# A nanobody against ferrous iron transport protein A

The surface this nanobody covers on bacterial ferrous iron transport protein A has two parts: a loop of mostly small residues carrying a phenylalanine, and a neighboring patch of strands where hydrophobic and polar side chains mix.

Target sequence: MVERIPLTDMKTGETGKVVEILAGRGVHNRLRALGLRDGVKVTKVSAAFARGPVVLQVYGAQTALGFGISHKIIVDVKR

Starting nanobody: QVQLVESGGGSVQAGGSLRLSCAASGKTSNILQLGWFRQAPGKEREGVAALLIGFGITYYADSVKGRFTVSLDNAKNTVYLQMNSLKPEDTALYYCAAHSVWRDSSGKIESEFYWGQGTQVTVSA

The two are predicted to dock like this:
Amino acid sequence: MVERIPLTDMKTGETGKVVEILAGRGVHNRLRALGLRDGVKVTKVSAAFARGPVVLQVYGAQTALGFGISHKIIVDVKR
Amino acid sequence: QVQLVESGGGSVQAGGSLRLSCAASGKTSNILQLGWFRQAPGKEREGVAALLIGFGITYYADSVKGRFTVSLDNAKNTVYLQMNSLKPEDTALYYCAAHSVWRDSSGKIESEFYWGQGTQVTVSA
Repeated sequence: MVERIPLTDMKTGETGKVVEILAGRGVHNRLRALGLRDGVKVTKVSAAFARGPVVLQVYGAQTALGFGISHKIIVDVKR
Repeated sequence: QVQLVESGGGSVQAGGSLRLSCAASGKTSNILQLGWFRQAPGKEREGVAALLIGFGITYYADSVKGRFTVSLDNAKNTVYLQMNSLKPEDTALYYCAAHSVWRDSSGKIESEFYWGQGTQVTVSA
């Protein structure tokens, strides 16, 4: 089953495919520079203790993203 | 395996300060996040403050921003929570927590949460 969820709802170790970024052009450009765009696979490395940053794996590199941006990234996950 | 031992809890009057300590031992090289949760009577456990090790990032719950500071002493493998301007609402059992993340032999990401026993903080009006 495929579920469509915010990135912030992914479990640690789970891989999802980016399907939408609910943000303006400036955020899209910043995320594209990190390799985050529609169709890209991302793996959640760490969940935050609070509404803090999450750690992602994209193309073998780890990146920390703030909660505000991360919850606007929508992914499809197989569950 | 990671063991966490908290200390520094106690009773203070509102406006006071306390410093909590949490010594980490065991397989500490895989710890990605180290920080603090709290649970008040009749409430759910909530995250308070944490460090993302390796990224140099600290972060806080909104209710404690500007009053609490989390820091790490690498030489002692000890995380601290400096709590200033304490309020009665800060009364809770405070837990140290560690989130270890590693790759197994097949390259799969694995993780584990470790918890301390908790240390009580009581703030009187």

All structures and effects on binding described here are computed predictions, and none comes from an experiment. Numbering runs sequentially along each chain and follows no antibody scheme.

At the start, binder Gln33, Phe37, Ala50, Tyr59, Ala97, His99 and Phe113 surround target Phe49, while binder Leu32, Leu52 and Phe55 meet target Val55 on the strands. Each design is made from, and compared with, the best one so far, called the incumbent.

## The Phe49 loop and its neighboring strands

The first design has valine in place of binder Ala50 in CDR2 and methionine in place of His99 in CDR3. It ranks lower than the start. Both original residues touch target Phe49, and the histidine also meets target Ser46. The variant has no reliable pose, so its contacts are unknown, and the loss cannot be assigned to either edit.

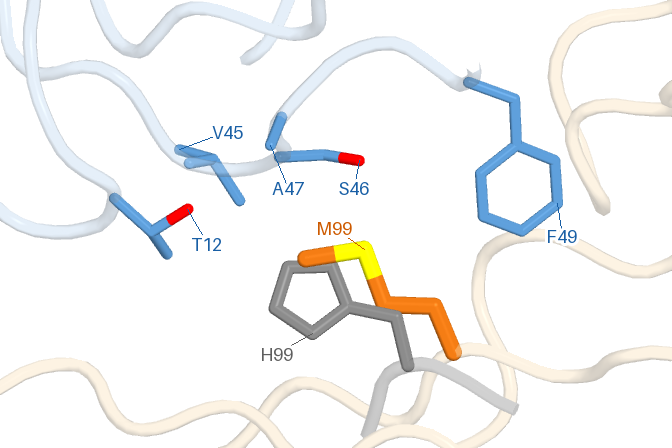
Methionine in place of binder His99, with the old side chain gray, the new one orange, and target residues including Ser46 and Phe49 blue. Dashes in these pictures mark polar contacts in a single prediction; some don't hold up in repeat predictions, and the text doesn't count them.

With isoleucine in place of binder Leu52 and leucine in place of Phe55, both in CDR2, predicted binding is greatly reduced. Leu52 lies against target Pro53 and Val55, and Phe55 covers target Val55, Thr63 and Ala64. The replacements are still hydrophobic, yet no convincing complex emerges, which suggests that shape matters at one or both positions.

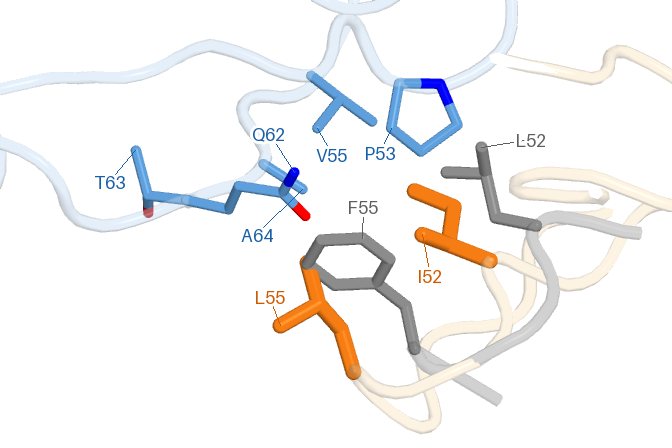
Isoleucine in place of binder Leu52 and leucine in place of Phe55, near target Pro53, Val55 and Ala64.

In the binder's CDR1, isoleucine in place of Gln33 with tryptophan in place of Gly35 gives a large predicted loss. Gln33 hydrogen-bonds to target Ser46 and the Ala47 backbone and touches target Phe49, which Gly35 only grazes. The variant cannot be placed with confidence. Isoleucine's inability to make those bonds and tryptophan's bulk are both plausible causes.

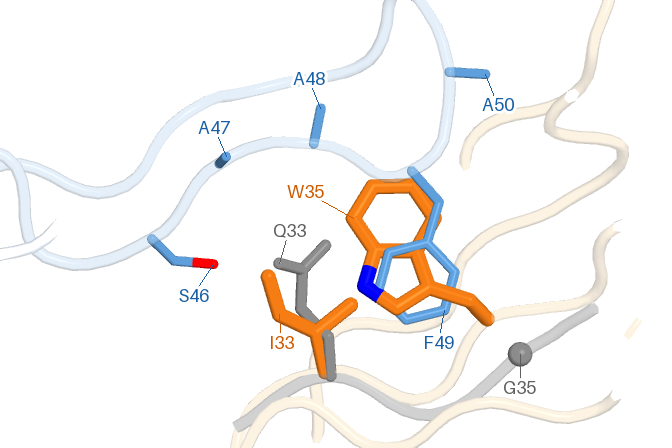
Isoleucine in place of binder Gln33 and tryptophan in place of Gly35, overlaid on the earlier pose beside target Ser46, Ala47 and Phe49.

Glutamine in place of binder His99 ranks far higher. Where histidine rests against target Ser46 and Phe49, glutamine hydrogen-bonds to the backbone of target Val45 and Ala47 and lies against Ser46 and Ala47. Its flexible amide, both donor and acceptor, probably suits the loop's exposed backbone.

The surrounding contacts shift too. Binder Leu32 gains target Val45, binder Phe113 gains target Ala47, and binder Ile109 moves from target Gly13 to Thr43. Binder Tyr59 leaves target Ala48, and binder Arg103 loses its hydrogen bond to target Gln57. This design becomes the incumbent.

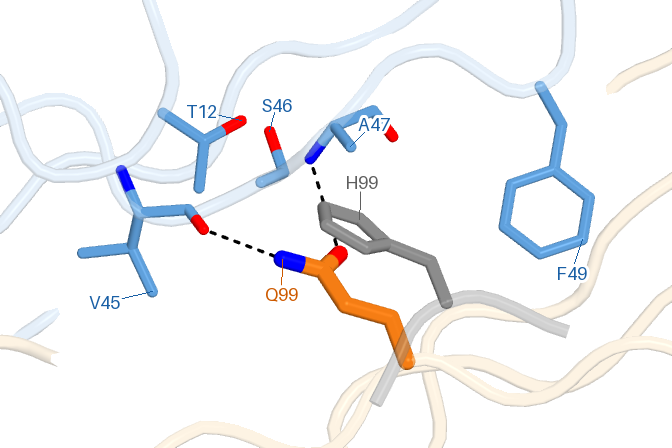
Glutamine in place of binder His99, with target Val45, Ser46, Ala47 and Phe49.

## The strand patch and the pocket wall

Threonine in place of binder Phe55 is far inferior by the score. In the incumbent, the ring spans target Val55, Gln62, Thr63 and Ala64. Threonine keeps no consistent contact with the target, presumably because it is too short to reach across this patch.

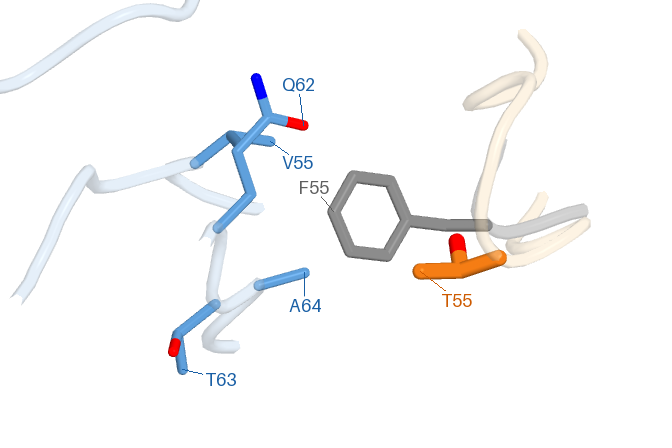
Threonine in place of binder Phe55, with target Val55, Gln62, Thr63 and Ala64.

The design with proline in place of binder Ala97, at the base of CDR3, is expected to be a weaker binder. Both residues touch target Phe49, so the contacts do not explain the result. Proline restricts the backbone and removes its amide hydrogen, which might disturb this wall of the pocket.

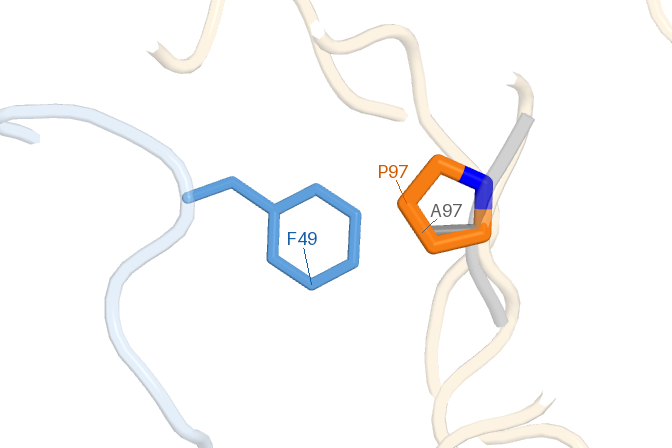
Proline in place of binder Ala97, beside target Phe49.

Tyrosine in place of binder Phe55, together with methionine in place of Val101 in CDR3, brings a predicted loss. Tyrosine keeps target Val55 and Ala64 but gives up Gln62 and Thr63. Val101 sits against target Val45, whereas methionine only brushes Val45 and Gln62. Binder Arg103 regains its bond to target Gln57, but binder Leu32 loses target Val55. Looser packing is a likely cause, though either edit could be responsible.

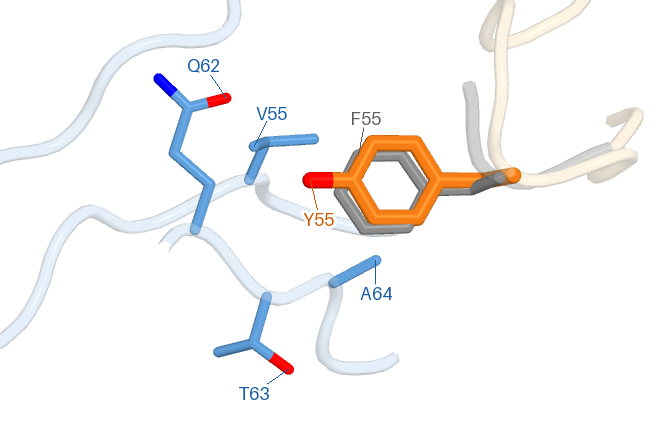
Tyrosine in place of binder Phe55, facing target Val55, Gln62, Thr63 and Ala64.

Glutamate in place of binder Phe55 ranks far lower. The ring's contacts with the strands give way to an uncertain pose. A carboxylate is costly to remove from water, and the patch around target Val55 and Ala64 probably offers little in return.

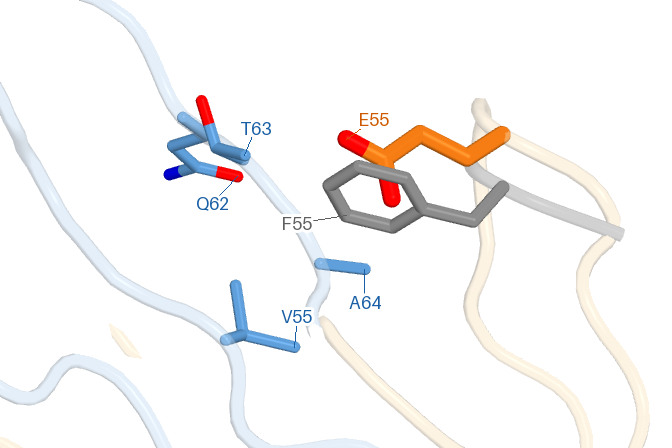
Glutamate in place of binder Phe55, near target Val55, Gln62, Thr63 and Ala64.

## The rim and the pocket around the loop

With tyrosine in place of binder Ser111 in CDR3, predicted binding is sharply reduced. The serine only skims target Thr12, and the variant has no dependable pose. So faint a contact does not explain the size of the loss, although a large ring might crowd the rim or reshape CDR3.

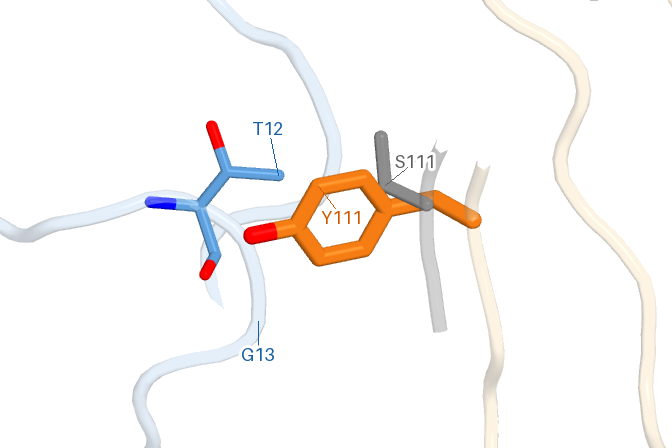
Tyrosine in place of binder Ser111, overlaid on the earlier pose near target Thr12 and Gly13.

Phenylalanine in place of binder Ala50 is inferior by the score. The new ring touches target Phe49, as alanine does, but its neighbors lose contacts. Binder Tyr59 no longer hydrogen-bonds to the backbone of target Phe49 or meets target Ala50, and binder Ala97 parts from Phe49. The added bulk seems to keep the loop from seating fully.

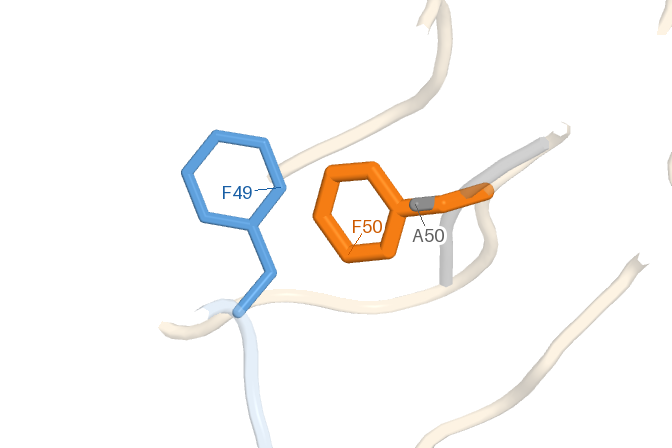
Phenylalanine in place of binder Ala50, beside target Phe49.

Leucine in place of binder Gln99 produces a large predicted loss. Although similar in size, its side chain cannot make glutamine's hydrogen bonds to the backbone of target Val45 and Ala47, and no trustworthy pose results. This supports the idea that the position needs polar groups.

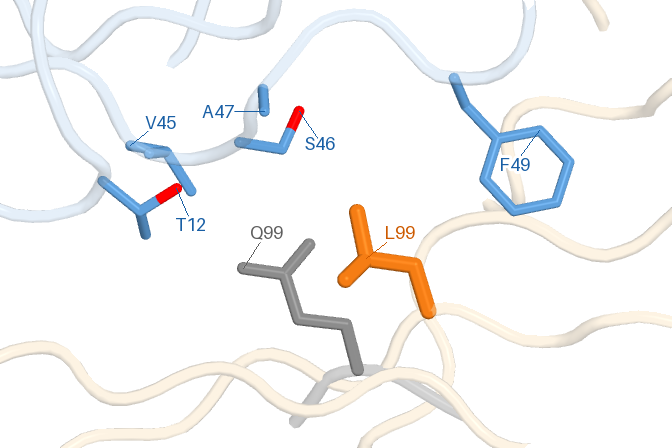
Leucine in place of binder Gln99, with target Val45, Ser46, Ala47 and Phe49.

The design with tyrosine in place of binder Gly35 ranks far lower. Glycine is only just in contact with target Phe49, and the variant finds no clear position on the target. Glycine's contribution may be the empty space it leaves for the target's ring. The incumbent still carries Gln99 as its only edit.

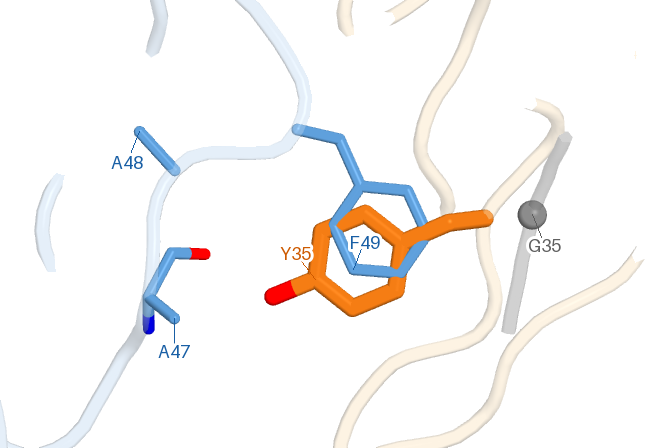
Tyrosine in place of binder Gly35, overlaid on the earlier pose with target Ala47, Ala48 and Phe49.

## The strands around Gln57 and Gln62

With arginine in place of binder Gly54 in CDR2 and histidine in place of Arg103 in CDR3, predicted binding is improved. Position 54 has no persistent target contact before or after. Arg103 only grazes target Gln57 and Tyr59, while histidine hydrogen-bonds to Gln57. A shorter, less flexible side chain may hold that bond more easily, but neither edit is tested alone. Both pass into the new incumbent.

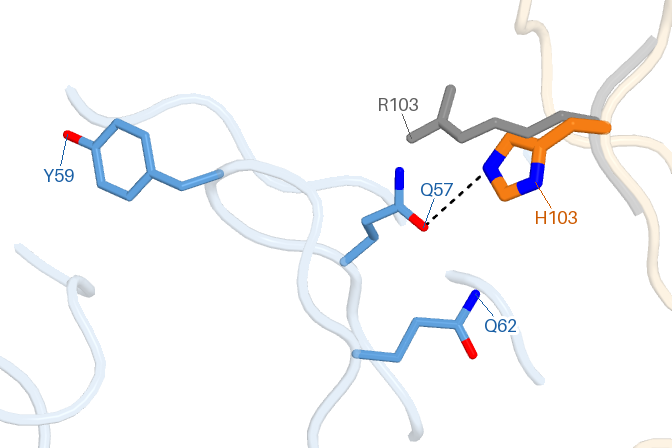
Histidine in place of binder Arg103, with target Gln57, Tyr59 and Gln62.

Tryptophan in place of binder Phe55 yields a predicted gain. It covers the same target residues, Val55, Gln62, Thr63 and Ala64, and binder Arg54 now hydrogen-bonds to target Gln62. The broader ring plausibly covers the patch more fully and helps position its neighbor. The incumbent takes on Trp55.

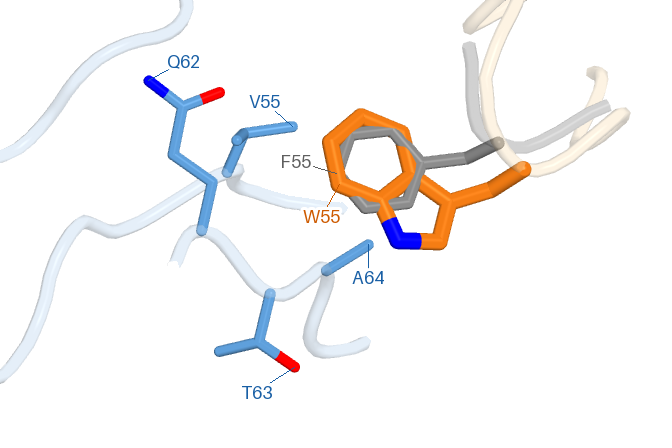
Tryptophan in place of binder Phe55, facing target Val55, Gln62, Thr63 and Ala64.

## The loop backbone and the Val55 patch

Tryptophan in place of binder Gln99 is expected to make a much weaker binder. It keeps the hydrogen bond to the backbone of target Val45, still touches Ser46 and Ala47, and reaches target Thr12, but the bond to Ala47 is gone. Binder Leu32 also loses target Ser46, and binder Tyr59 loses both target Ala50 and its bond to the Phe49 backbone. The indole can donate a hydrogen bond but lacks glutamine's acceptor, and its size probably displaces the loop.

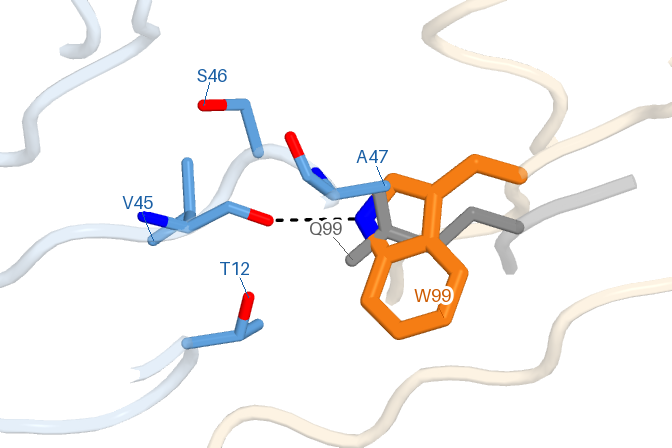
Tryptophan in place of binder Gln99, with target Thr12, Val45, Ser46 and Ala47.

A design combining tryptophan in place of binder Gly35 with aspartate in place of Trp55 is far inferior by the score. It adds bulk beside target Phe49 and trades the ring on the strands for a short, charged group, and its pose is unresolved. Both edits resemble earlier losses at these positions, but their effects cannot be separated here.

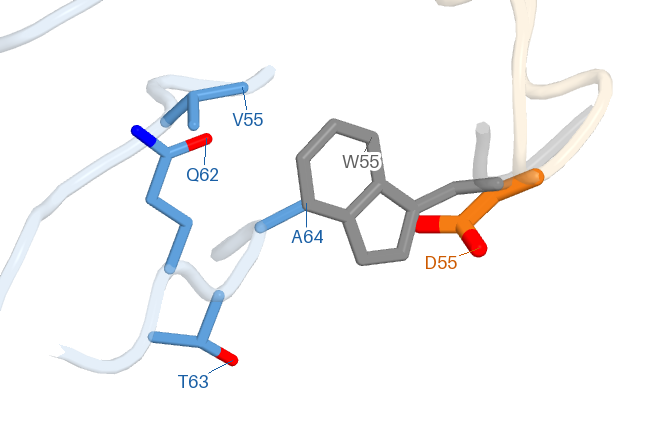
Aspartate in place of binder Trp55, overlaid on the earlier pose with target Val55, Gln62, Thr63 and Ala64.

Methionine in place of binder Trp55 ranks far lower. It still reaches target Val55, Gln62, Thr63 and Ala64, and only the contact between binder Leu32 and target Val55 disappears. That hardly explains so large a drop. A thin, flexible chain may touch the same residues as a flat ring while burying less surface.

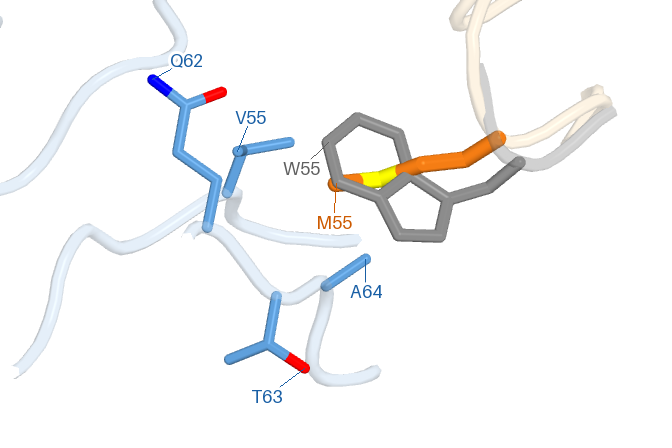
Methionine in place of binder Trp55, near target Val55, Gln62, Thr63 and Ala64.

## The whole interface

The best design overall has arginine in place of Gly54, tryptophan in place of Phe55, glutamine in place of His99 and histidine in place of Arg103. It ranks far higher than the start, and its interface is predicted with confidence.

Final nanobody: QVQLVESGGGSVQAGGSLRLSCAASGKTSNILQLGWFRQAPGKEREGVAALLIRWGITYYADSVKGRFTVSLDNAKNTVYLQMNSLKPEDTALYYCAAQSVWHDSSGKIESEFYWGQGTQVTVSA

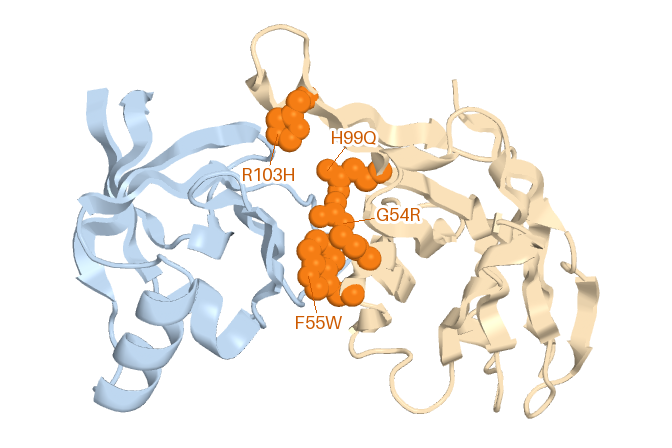
The final complex, with the target pale blue, the binder pale orange, and side chains that differ from the start as orange spheres.

On the target's loop, the predictions favor glutamine at binder position 99, where its amide bonds to the backbone of target Val45 and Ala47. Histidine, leucine and tryptophan all fare much worse. They also favor an uncrowded pocket for target Phe49, with binder Gly35, Ala50 and Ala97 kept small. Binder Phe37, Tyr59 and Phe113 supply its aromatic lining, and binder Gln33 and Tyr59 bond to the loop backbone, though none of these is varied alone.

On the strands, the predictions favor a broad aromatic side chain at binder position 55, with tryptophan ahead of phenylalanine, alongside binder Leu32 and Leu52. Binder Arg54 and His103, favored as a pair, provide polar partners for target Gln62 and Gln57 respectively. The binder edits they argue against are small, acidic or flexible residues at 55, large rings at 35, 50, 99 and 111, and proline at 97.